# Mutating a nanobody against a YCII-related domain protein

The target is a YCII-related domain-containing protein from Pseudomonadota, possibly a single domain of it: MKHYLLEGKHLVPFAELQNLLPEHHAYLQAGYDSGHFLFSGPQAPPDGGILVARAKNREELDALLASEPFVREGKMVFTRVTEFDAAQFQPSLSSWFSGLAE

The starting nanobody is: DVQLVESGGGLVQPGGSLRLSCAASGDFPRILASGWYRQAPGKQRELVATINARGITNYADSVKGRFTISRDNAKNTVYLQMNSLRPEDTAVYYCNALIRLRNGNAEDYWGQGTLVTVSS

The two are predicted to dock like this:
Amino acid sequence: MKHYLLEGKHLVPFAELQNLLPEHHAYLQAGYDSGHFLFSGPQAPPDGGILVARAKNREELDALLASEPFVREGKMVFTRVTEFDAAQFQPSLSSWFSGLAE
Amino acid sequence: DVQLVESGGGLVQPGGSLRLSCAASGDFPRILASGWYRQAPGKQRELVATINARGITNYADSVKGRFTISRDNAKNTVYLQMNSLRPEDTAVYYCNALIRLRNGNAEDYWGQGTLVTVSS
């Protein structure tokens, strides 16, 4: 599994995202449930968001990101994708960084 | 190294039409999204329209049904067709492009702006 730090940028004001928030939250929850996502949240200022994810490779990651509701509706793009090694982290995160068994 | 150049602004009567163009030049693999923004004197810059790499568009409520954003990928050019113009549309119009660079990161680029004046 490879680890990615992702930065997204909104293309529209937040008010135009509000109708998609339930789908956006459901999308994130599905990613948490599958083990692909560790955490996410809005940037400060909230012009976009941060997501930490894992995937087998960049192709799998891109497929996951394309189904995100803001991306799907043309209201957000991911502007940075940084692959990284998790060399140090809180012990409670060890199972997520050490791997998805399958 | 990347440059955006707007054209097509000018003076027009209410009810008239204009077409703005924004050409991107430079060495880059692709444009992820393009947009048009406008700023009237004494007001904040506001979104007018966006188009992403898949051709999905978004419009401000104030321009829906009157303005159309489109692109020509071969020329790296985005257009804003503005119909049924109103005095309230008077502003400097800026094009924006979110451009994927060769290092894999994307950055915003802005044009210098083109003035649109709608006045009888």
């Amino acid at each position: 599994m490879k680890h990615y730090l992702l930065e997204g940028k909104h293309l529209v004001p937040f008010a135009e995202l509000q109708n998609l928030l339930p789908e956006h939250h459901a999308y994130l929850q599905a990613g948490y449930d599958s083990g692909h996502f560790l955490f996410s949240g809005p940037q400060a200022p909230p012009d976009g968001g941060i997501l930490v994810a894992r995937a087998k490779n960049r192709e799998e990651l891109d497929a996951l990101l394309a189904s995100e509701p803001f991306v799907r509706e043309g209201k957000m793009v991911f502007t940075r994708v940084t692959e990284f090694d998790a060399a140090q982290f809180q012990p409670s995160l060890s199972s997520w960084f050490s791997g998805l068994a399958e | 190294d990347v440059q955006l150049v707007e054209s097509g602004g000018g003076l027009v009567q209410p009810g008239g039409s204009l077409r703005l163009s924004c050409a991107a030049s430079g060495d880059f693999p692709r444009i992820l999204a393009s947009g048009w923004y406008r700023q009237a004197p004494g007001k904040q810059r506001e979104l007018v329209a966006t188009i992403n790499a898949r051709g999905i568009t978004n419009y401000a409520d104030s321009v829906k049904g009157r303005f159309t954003i489109s692109r020509d990928n071969a020329k790296n050019t985005v257009y804003l067709q503005m119909n049924s113009l109103r005095p309230e549309d008077t502003a400097v119009y800026y094009c924006n492009a979110l451009i994927r660079l060769r290092n894999g990161n994307a950055e915003d680029y802005w044009g210098q702006g083109t003035l649109v004046t709608v006045s009888s």

The site combines target strand residues (K9, V77 to R80), loops (L11 to P13, G74, K75) and a helical stretch (V71 to E73). The nanobody's CDR2 sits by the helix and loops, while CDR3 meets the strands. Numbering is sequential along each chain, not an antibody scheme.

All structures and outcomes here are computed, with nothing measured. Each design mutates the baseline, meaning the best nanobody so far, and its mutations are kept only if it does better.

## 1. R100T + N105F + D108G

R100 hydrogen-bonds to the target's F78 backbone, N105 rests against target R80, and D108 forms a salt bridge with target K9. The mutant is predicted to underperform the baseline badly. It has no reliable pose, but removing two polar links at once is a plausible cause.

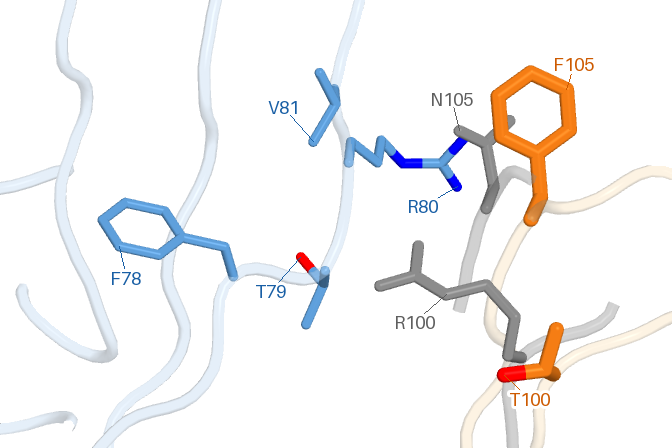
N105F and R100T on the baseline pose near target F78 to R80, with old side chains gray, new ones orange and target residues blue. Throughout, dashed lines are the polar contacts of just the one model drawn; the text follows the consensus of the predictions, so the two can differ.

## 2. N52F + R54D + G104L

N52 grazes target V71 and G74, R54 bonds to the backbone of target V71 and R72, and G104 grazes target T79. The nanobody is now expected to bind far less avidly. No convincing complex emerges. Aspartate cannot donate hydrogen bonds to carbonyls as arginine does, and the two bulky additions may not fit.

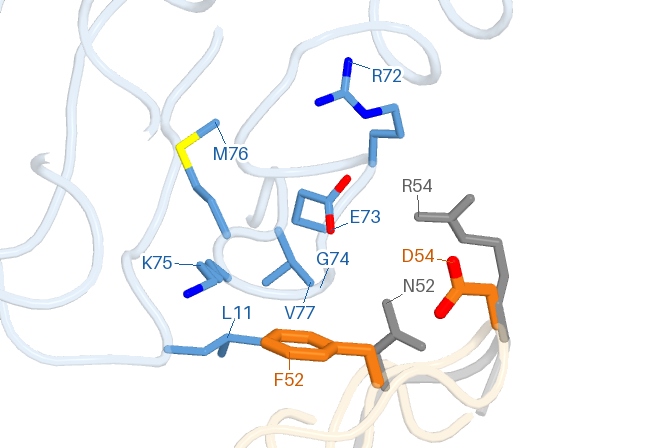
N52F and R54D on the baseline pose, near target L11 and R72 to V77.

## 3. A33V + N52Q + A106R

A33 contacts target L11, N52 skims target V71 and G74, and A106 lies against target T79, pairing backbone to backbone. The computed effect on binding is strongly unfavorable. The pose is uncertain, though all three side chains grow, which suggests crowding.

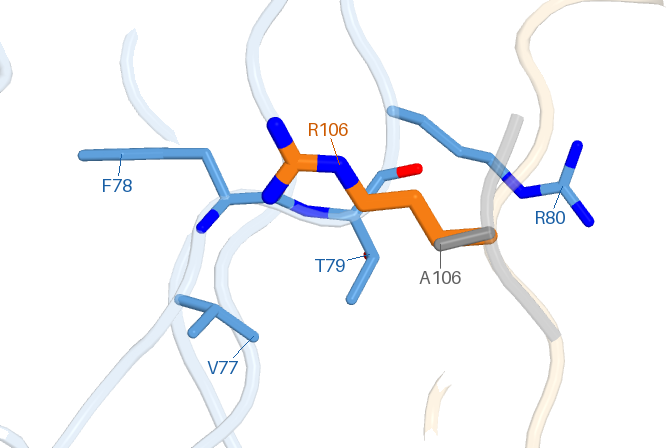
A106R on the baseline pose, beside target V77 to R80.

## 4. N58F + N105L

N58 touches target V12 and K75 and hydrogen-bonds to the target backbone at E73 and G74. N105 leans on target R80. Predicted affinity falls sharply, with no dependable pose. Phenylalanine cannot reproduce an amide's hydrogen bonds, and leucine seems a poor partner for a charged arginine.

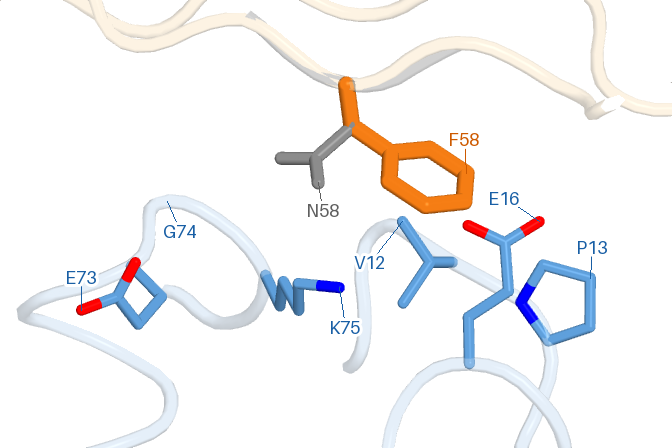
N58F on the baseline pose, among target V12 and E73 to K75.

## 5. R54Q + L98F + A106E

R54 bonds to the target backbone at V71 and R72, L98 covers target V77 and T79, and A106 pairs with target T79. In the prediction, this design trails the baseline. Its placement is unresolved, so extra bulk around target T79 is only a possible explanation.

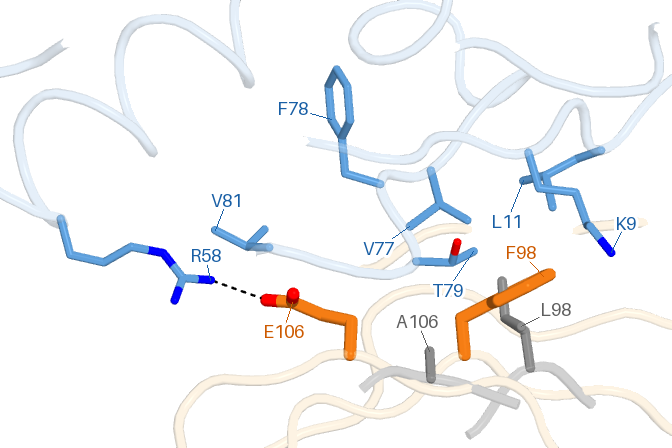
L98F and A106E with target K9, L11 and V77 to T79.

## 6. T50I + N58Q

T50 sits against target L11, while N58 contacts target V12 and E73 to K75. With these mutations, the modelled nanobody may well bind less avidly. There is no trustworthy pose. Glutamine keeps the amide, but its extra carbon could put that group out of register with the target backbone.

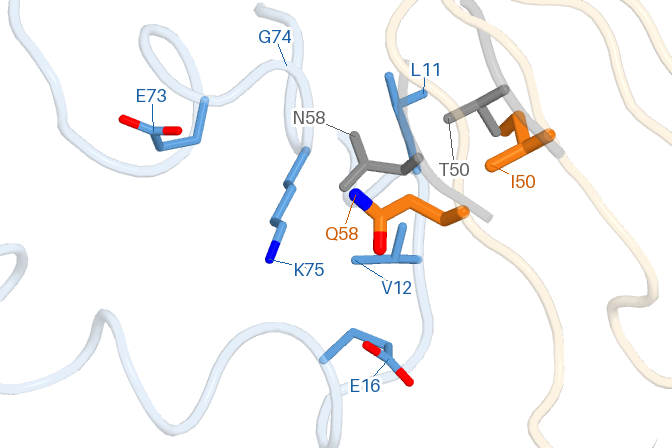
N58Q and T50I with target L11, V12 and E73 to K75.

## 7. N58L + A106Q

N58 holds the backbone of target E73 and G74, and A106 that of target T79. The predicted effect is very unfavorable, and the binding mode is unclear. Leucine is close to asparagine in shape but nonpolar, so lost hydrogen bonds are a reasonable suspect, as is the larger Q106.

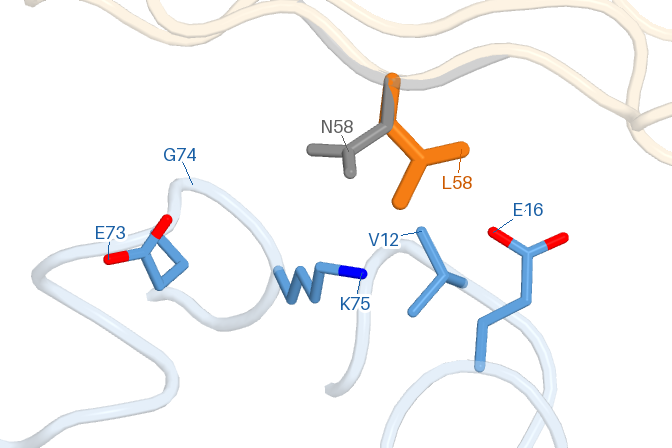
N58L on the baseline pose, near target V12 and E73 to K75.

## 8. Y59R + L98A + D108N

Y59 has no consistent target contact, L98 lies on target V77 and T79, and D108 pairs with target K9. Computed affinity is greatly reduced. No clear pose is available, but alanine probably gives up packing, and asparagine removes the charge a salt bridge needs.

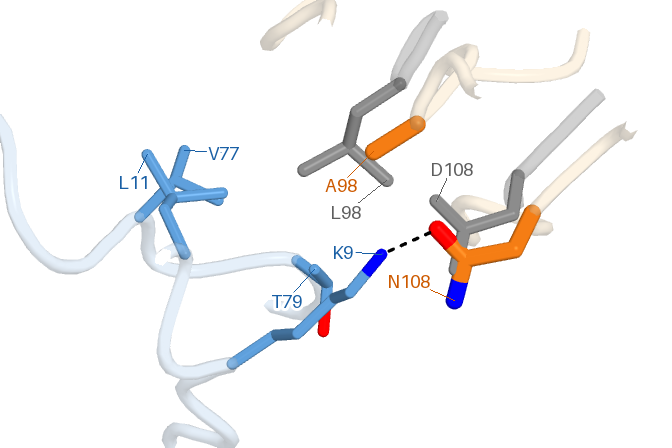
L98A and D108N with target K9, L11, V77 and T79.

## 9. N52T + N105D

N52 only brushes target V71 and G74, and N105 rests on target R80. This design is predicted to outperform the baseline, and both mutations carry forward.

T52 now nestles against target G74, and D105 forms a salt bridge with target R80. Matching that positive charge likely helps, though the compact threonine may contribute too. In this new baseline, R54 has no steady contact, R100 loosens its hold on the strand, and L98 lies against target K9.

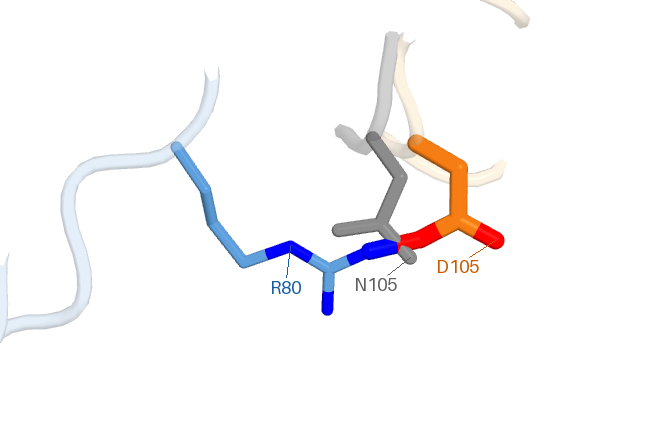
N105D beside target R80, with the previous nanobody overlaid on the new pose.

## 10. T50I + I56Y + D108S

T50 lightly touches target L11, V12 and G74, I56 lies over target E73 and G74, and D108 pairs with target K9. Expected binding is much weaker. With no firm pose to inspect, the likely causes are the missing negative charge and added bulk near target G74.

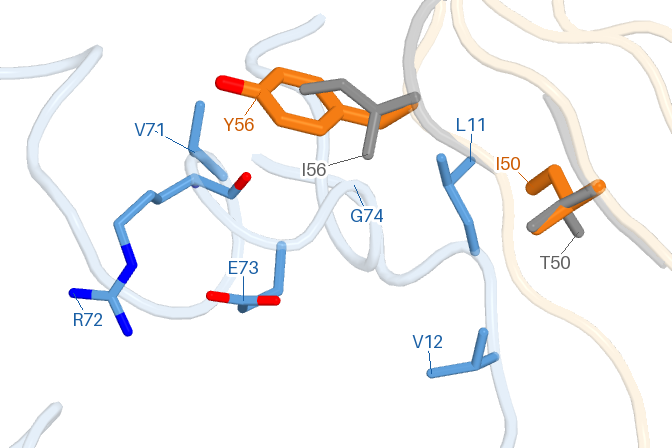
I56Y and T50I on the baseline pose, near target L11, V12, E73 and G74.

## 11. S34N + R54K + L101F

None of the three original residues keeps a contact with the target. The computed effect on binding is favorable, so all three mutations join the baseline. The replacements make no lasting contacts either. Binder N58 gains a hydrogen bond to target K75, but the contacts offer no clear explanation for the improvement.

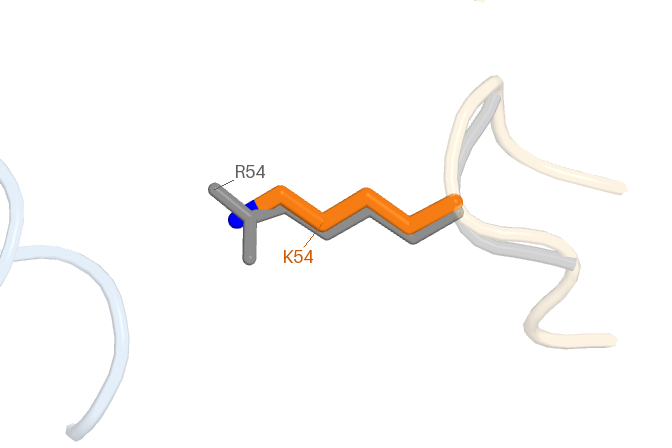
R54K, with no target residue near enough to draw.

## 12. I56Y + T57H + D108Y

I56 covers target E73 and G74, T57 has no regular partner, and D108 bridges to target K9. Predicted affinity drops steeply.

Y56 bonds to the target's E73 backbone and touches its K75, H57 stays unengaged, and Y108 merely grazes target H10. The pose shifts, pulling binder L32, A33 and L47 off target T79, L11 and V12, respectively. The new contacts apparently cannot repay the lost packing and salt bridge.

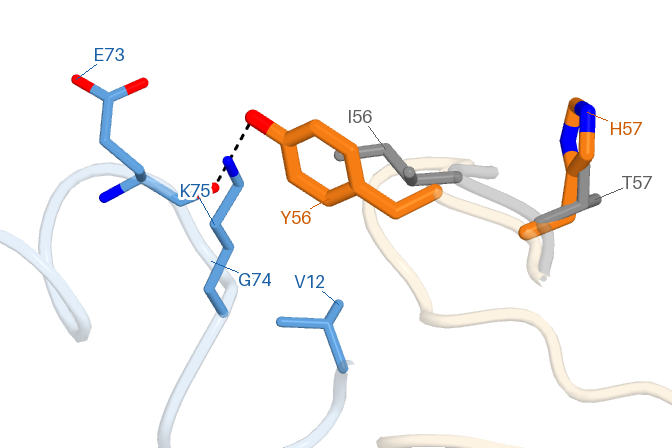
I56Y and T57H near target V12 and E73 to K75, with the baseline overlaid on the new pose.

## 13. R100Y + N103L + D108Y

R100 skims target F78 and T79, N103 skims target R80, and D108 pairs with target K9. The modelled design falls far short of the baseline and finds no reliable pose. D108Y removes the only substantial contact of the three, making it the leading suspect.

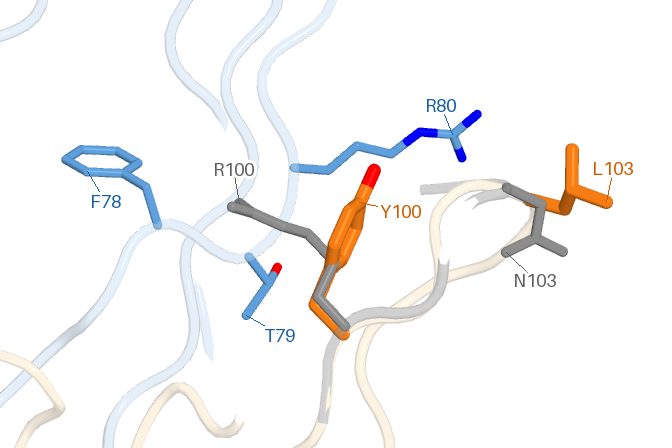
R100Y and N103L with target F78, T79 and R80.

## 14. L32S + G104R + D105I

L32 rests on target T79, G104 brushes target T79 and R80, and D105 bridges to that same arginine. The nanobody is predicted to bind much less avidly. The geometry is uncertain, but removing an acid and adding a positive charge beside target R80 could turn attraction into repulsion.

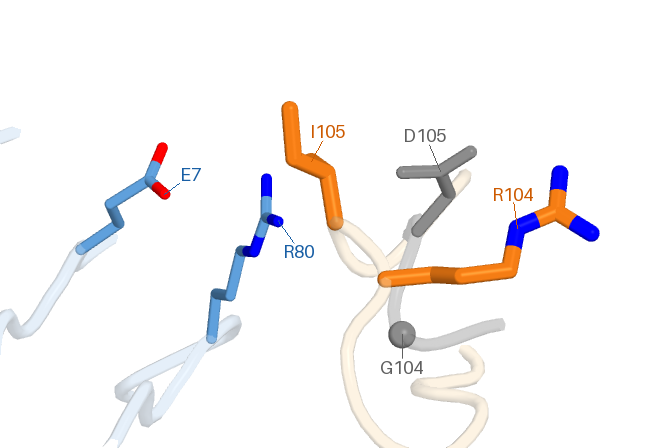
G104R and D105I with target E7 and R80.

## 15. T57V + L98F + G104N

T57 makes no steady contact, L98 lies against target K9, and G104 grazes target T79 and R80. The modelled effect is unfavorable.

V57 stays unengaged, F98 reaches target K9, L11 and T79, and N104 hydrogen-bonds to target R58. CDR3 also gains bonds to the target backbone. However, binder L32 loses target T79 and binder I56 loses target E73, so the larger residues may gain contacts at their neighbors' expense.

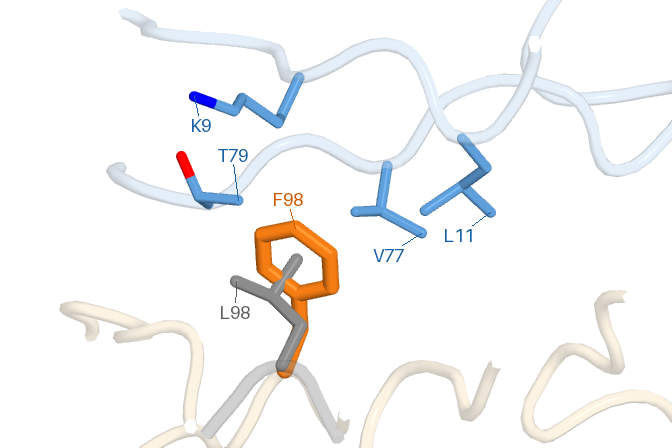
L98F among target K9, L11, V77 and T79.

## 16. T52D + L98Y + A106V

T52, L98 and A106 sit against target G74, K9 and T79, respectively. Computed affinity is much reduced. Each replacement keeps that contact, and Y98 adds target L11 and T79. Yet binder L32 leaves target T79 and D108 loses its salt bridge, perhaps because the aromatic ring intrudes on both.

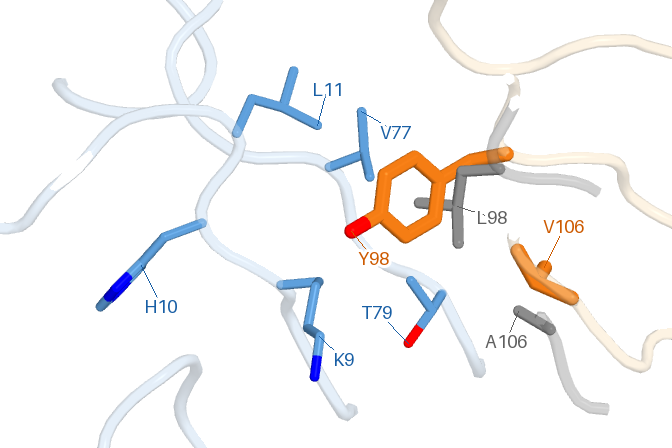
L98Y and A106V with target K9 to L11, V77 and T79.

## 17. R100I + G104V + D108I

R100 and G104 lightly touch the target strand around T79, while D108 pairs with target K9. The prediction puts this design far below the baseline.

I100 and V104 make only glancing contacts, and I108 has no stable partner. New contacts form elsewhere, but binder T52 leaves target G74 and binder N58 loses its bonds to the target backbone. Weakening both the CDR2 and CDR3 anchors probably explains the drop.

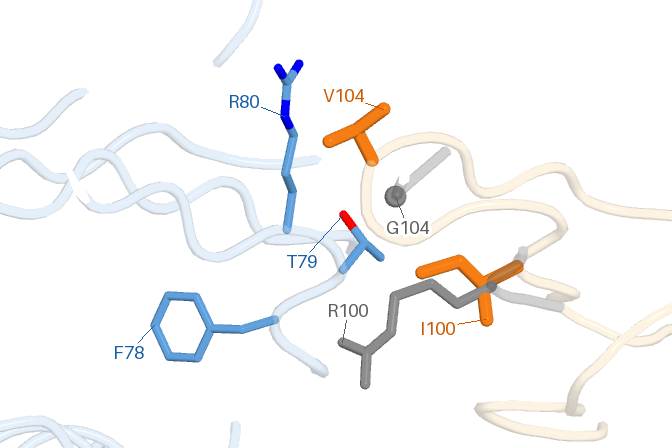
G104V and R100I beside target F78 to R80.

## 18. N103R + D108N

N103 just reaches target R80, and D108 bridges to target K9. Binding is expected to be less avid. Neither new residue holds a target contact, and binder R100, while bonding to the target's T79 backbone, comes close to the like-charged target R80. Asparagine is nearly the same shape as aspartate, suggesting that charge matters at 108, although N103R may share the blame.

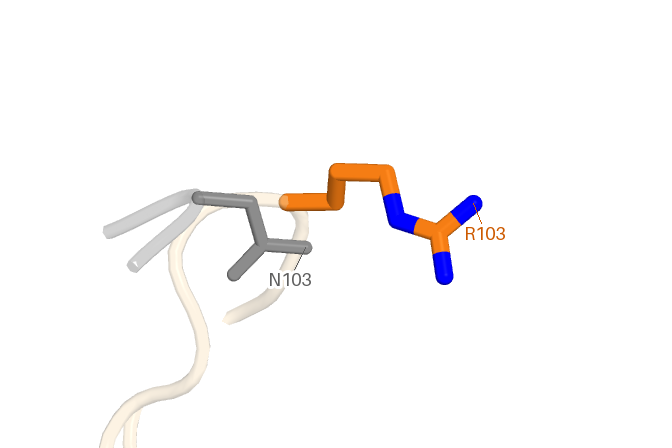
N103R, with the baseline overlaid on the new pose and no target residue close enough to show.

## 19. P29R + T57A + R100Q

P29 and T57 have no persistent target contacts, and R100 skims target F78 and T79. The predicted effect is favorable, and all three mutations are kept.

Q100 hydrogen-bonds to the target's T79 backbone, while R29 and A57 stay unengaged. Glutamine may help by bonding to the strand without bringing positive charge near target R80, but its contribution is not isolated. Binder N58 loses its hydrogen bond to target K75, so that bond appears dispensable.

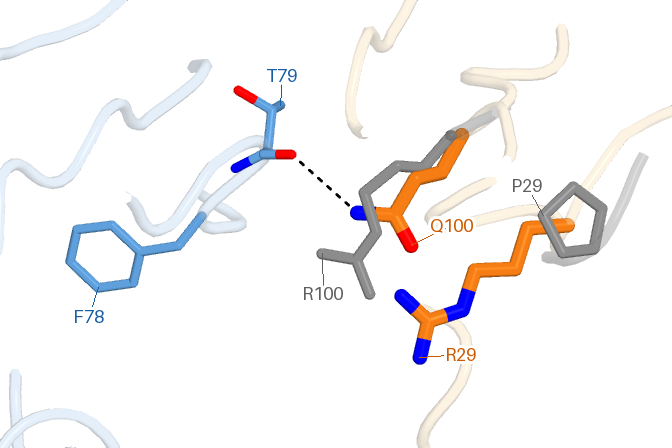
R100Q and P29R, with target F78 and T79.

## What this target wants from a binder

Design 19 is the best overall, with predicted binding far better than the starting nanobody's. It carries P29R + S34N + N52T + R54K + T57A + R100Q + L101F + N105D.

Its sequence is: DVQLVESGGGLVQPGGSLRLSCAASGDFRRILANGWYRQAPGKQRELVATITAKGIANYADSVKGRFTISRDNAKNTVYLQMNSLRPEDTAVYYCNALIQFRNGDAEDYWGQGTLVTVSS

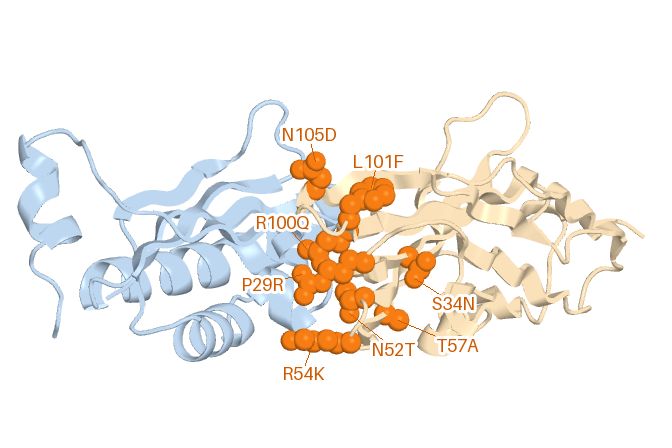
The final complex, with the target pale blue, the nanobody pale orange and side chains that differ from the start as orange spheres.

Every design changes several residues, so these preferences are inferred from recurring patterns. Above all, the predictions favor acids opposite two positive charges: binder D108 for target K9, and binder D105 for target R80, which also bonds to the binder backbone at N103 and G104. Every design that replaces D108 or makes position 105 hydrophobic does worse.

For the target's exposed backbone, the predictions favor neutral amides of suitable length: binder N58 for target E73 and G74, and binder Q100 for target T79. No design replacing N58 matches its baseline, even with glutamine.

The remaining interface favors small or medium side chains. Binder A33 and T50 meet target L11, L47 meets target V12, T52 and I56 cover target G74, L98 lies on target K9, and L32 and A106 share target T79.

The predictions argue against aromatics at binder positions 56 and 98, larger residues at 104 and 106, and added positive charge near target R80. Extra contacts do not appear to pay when they displace the salt bridges and packing already in place.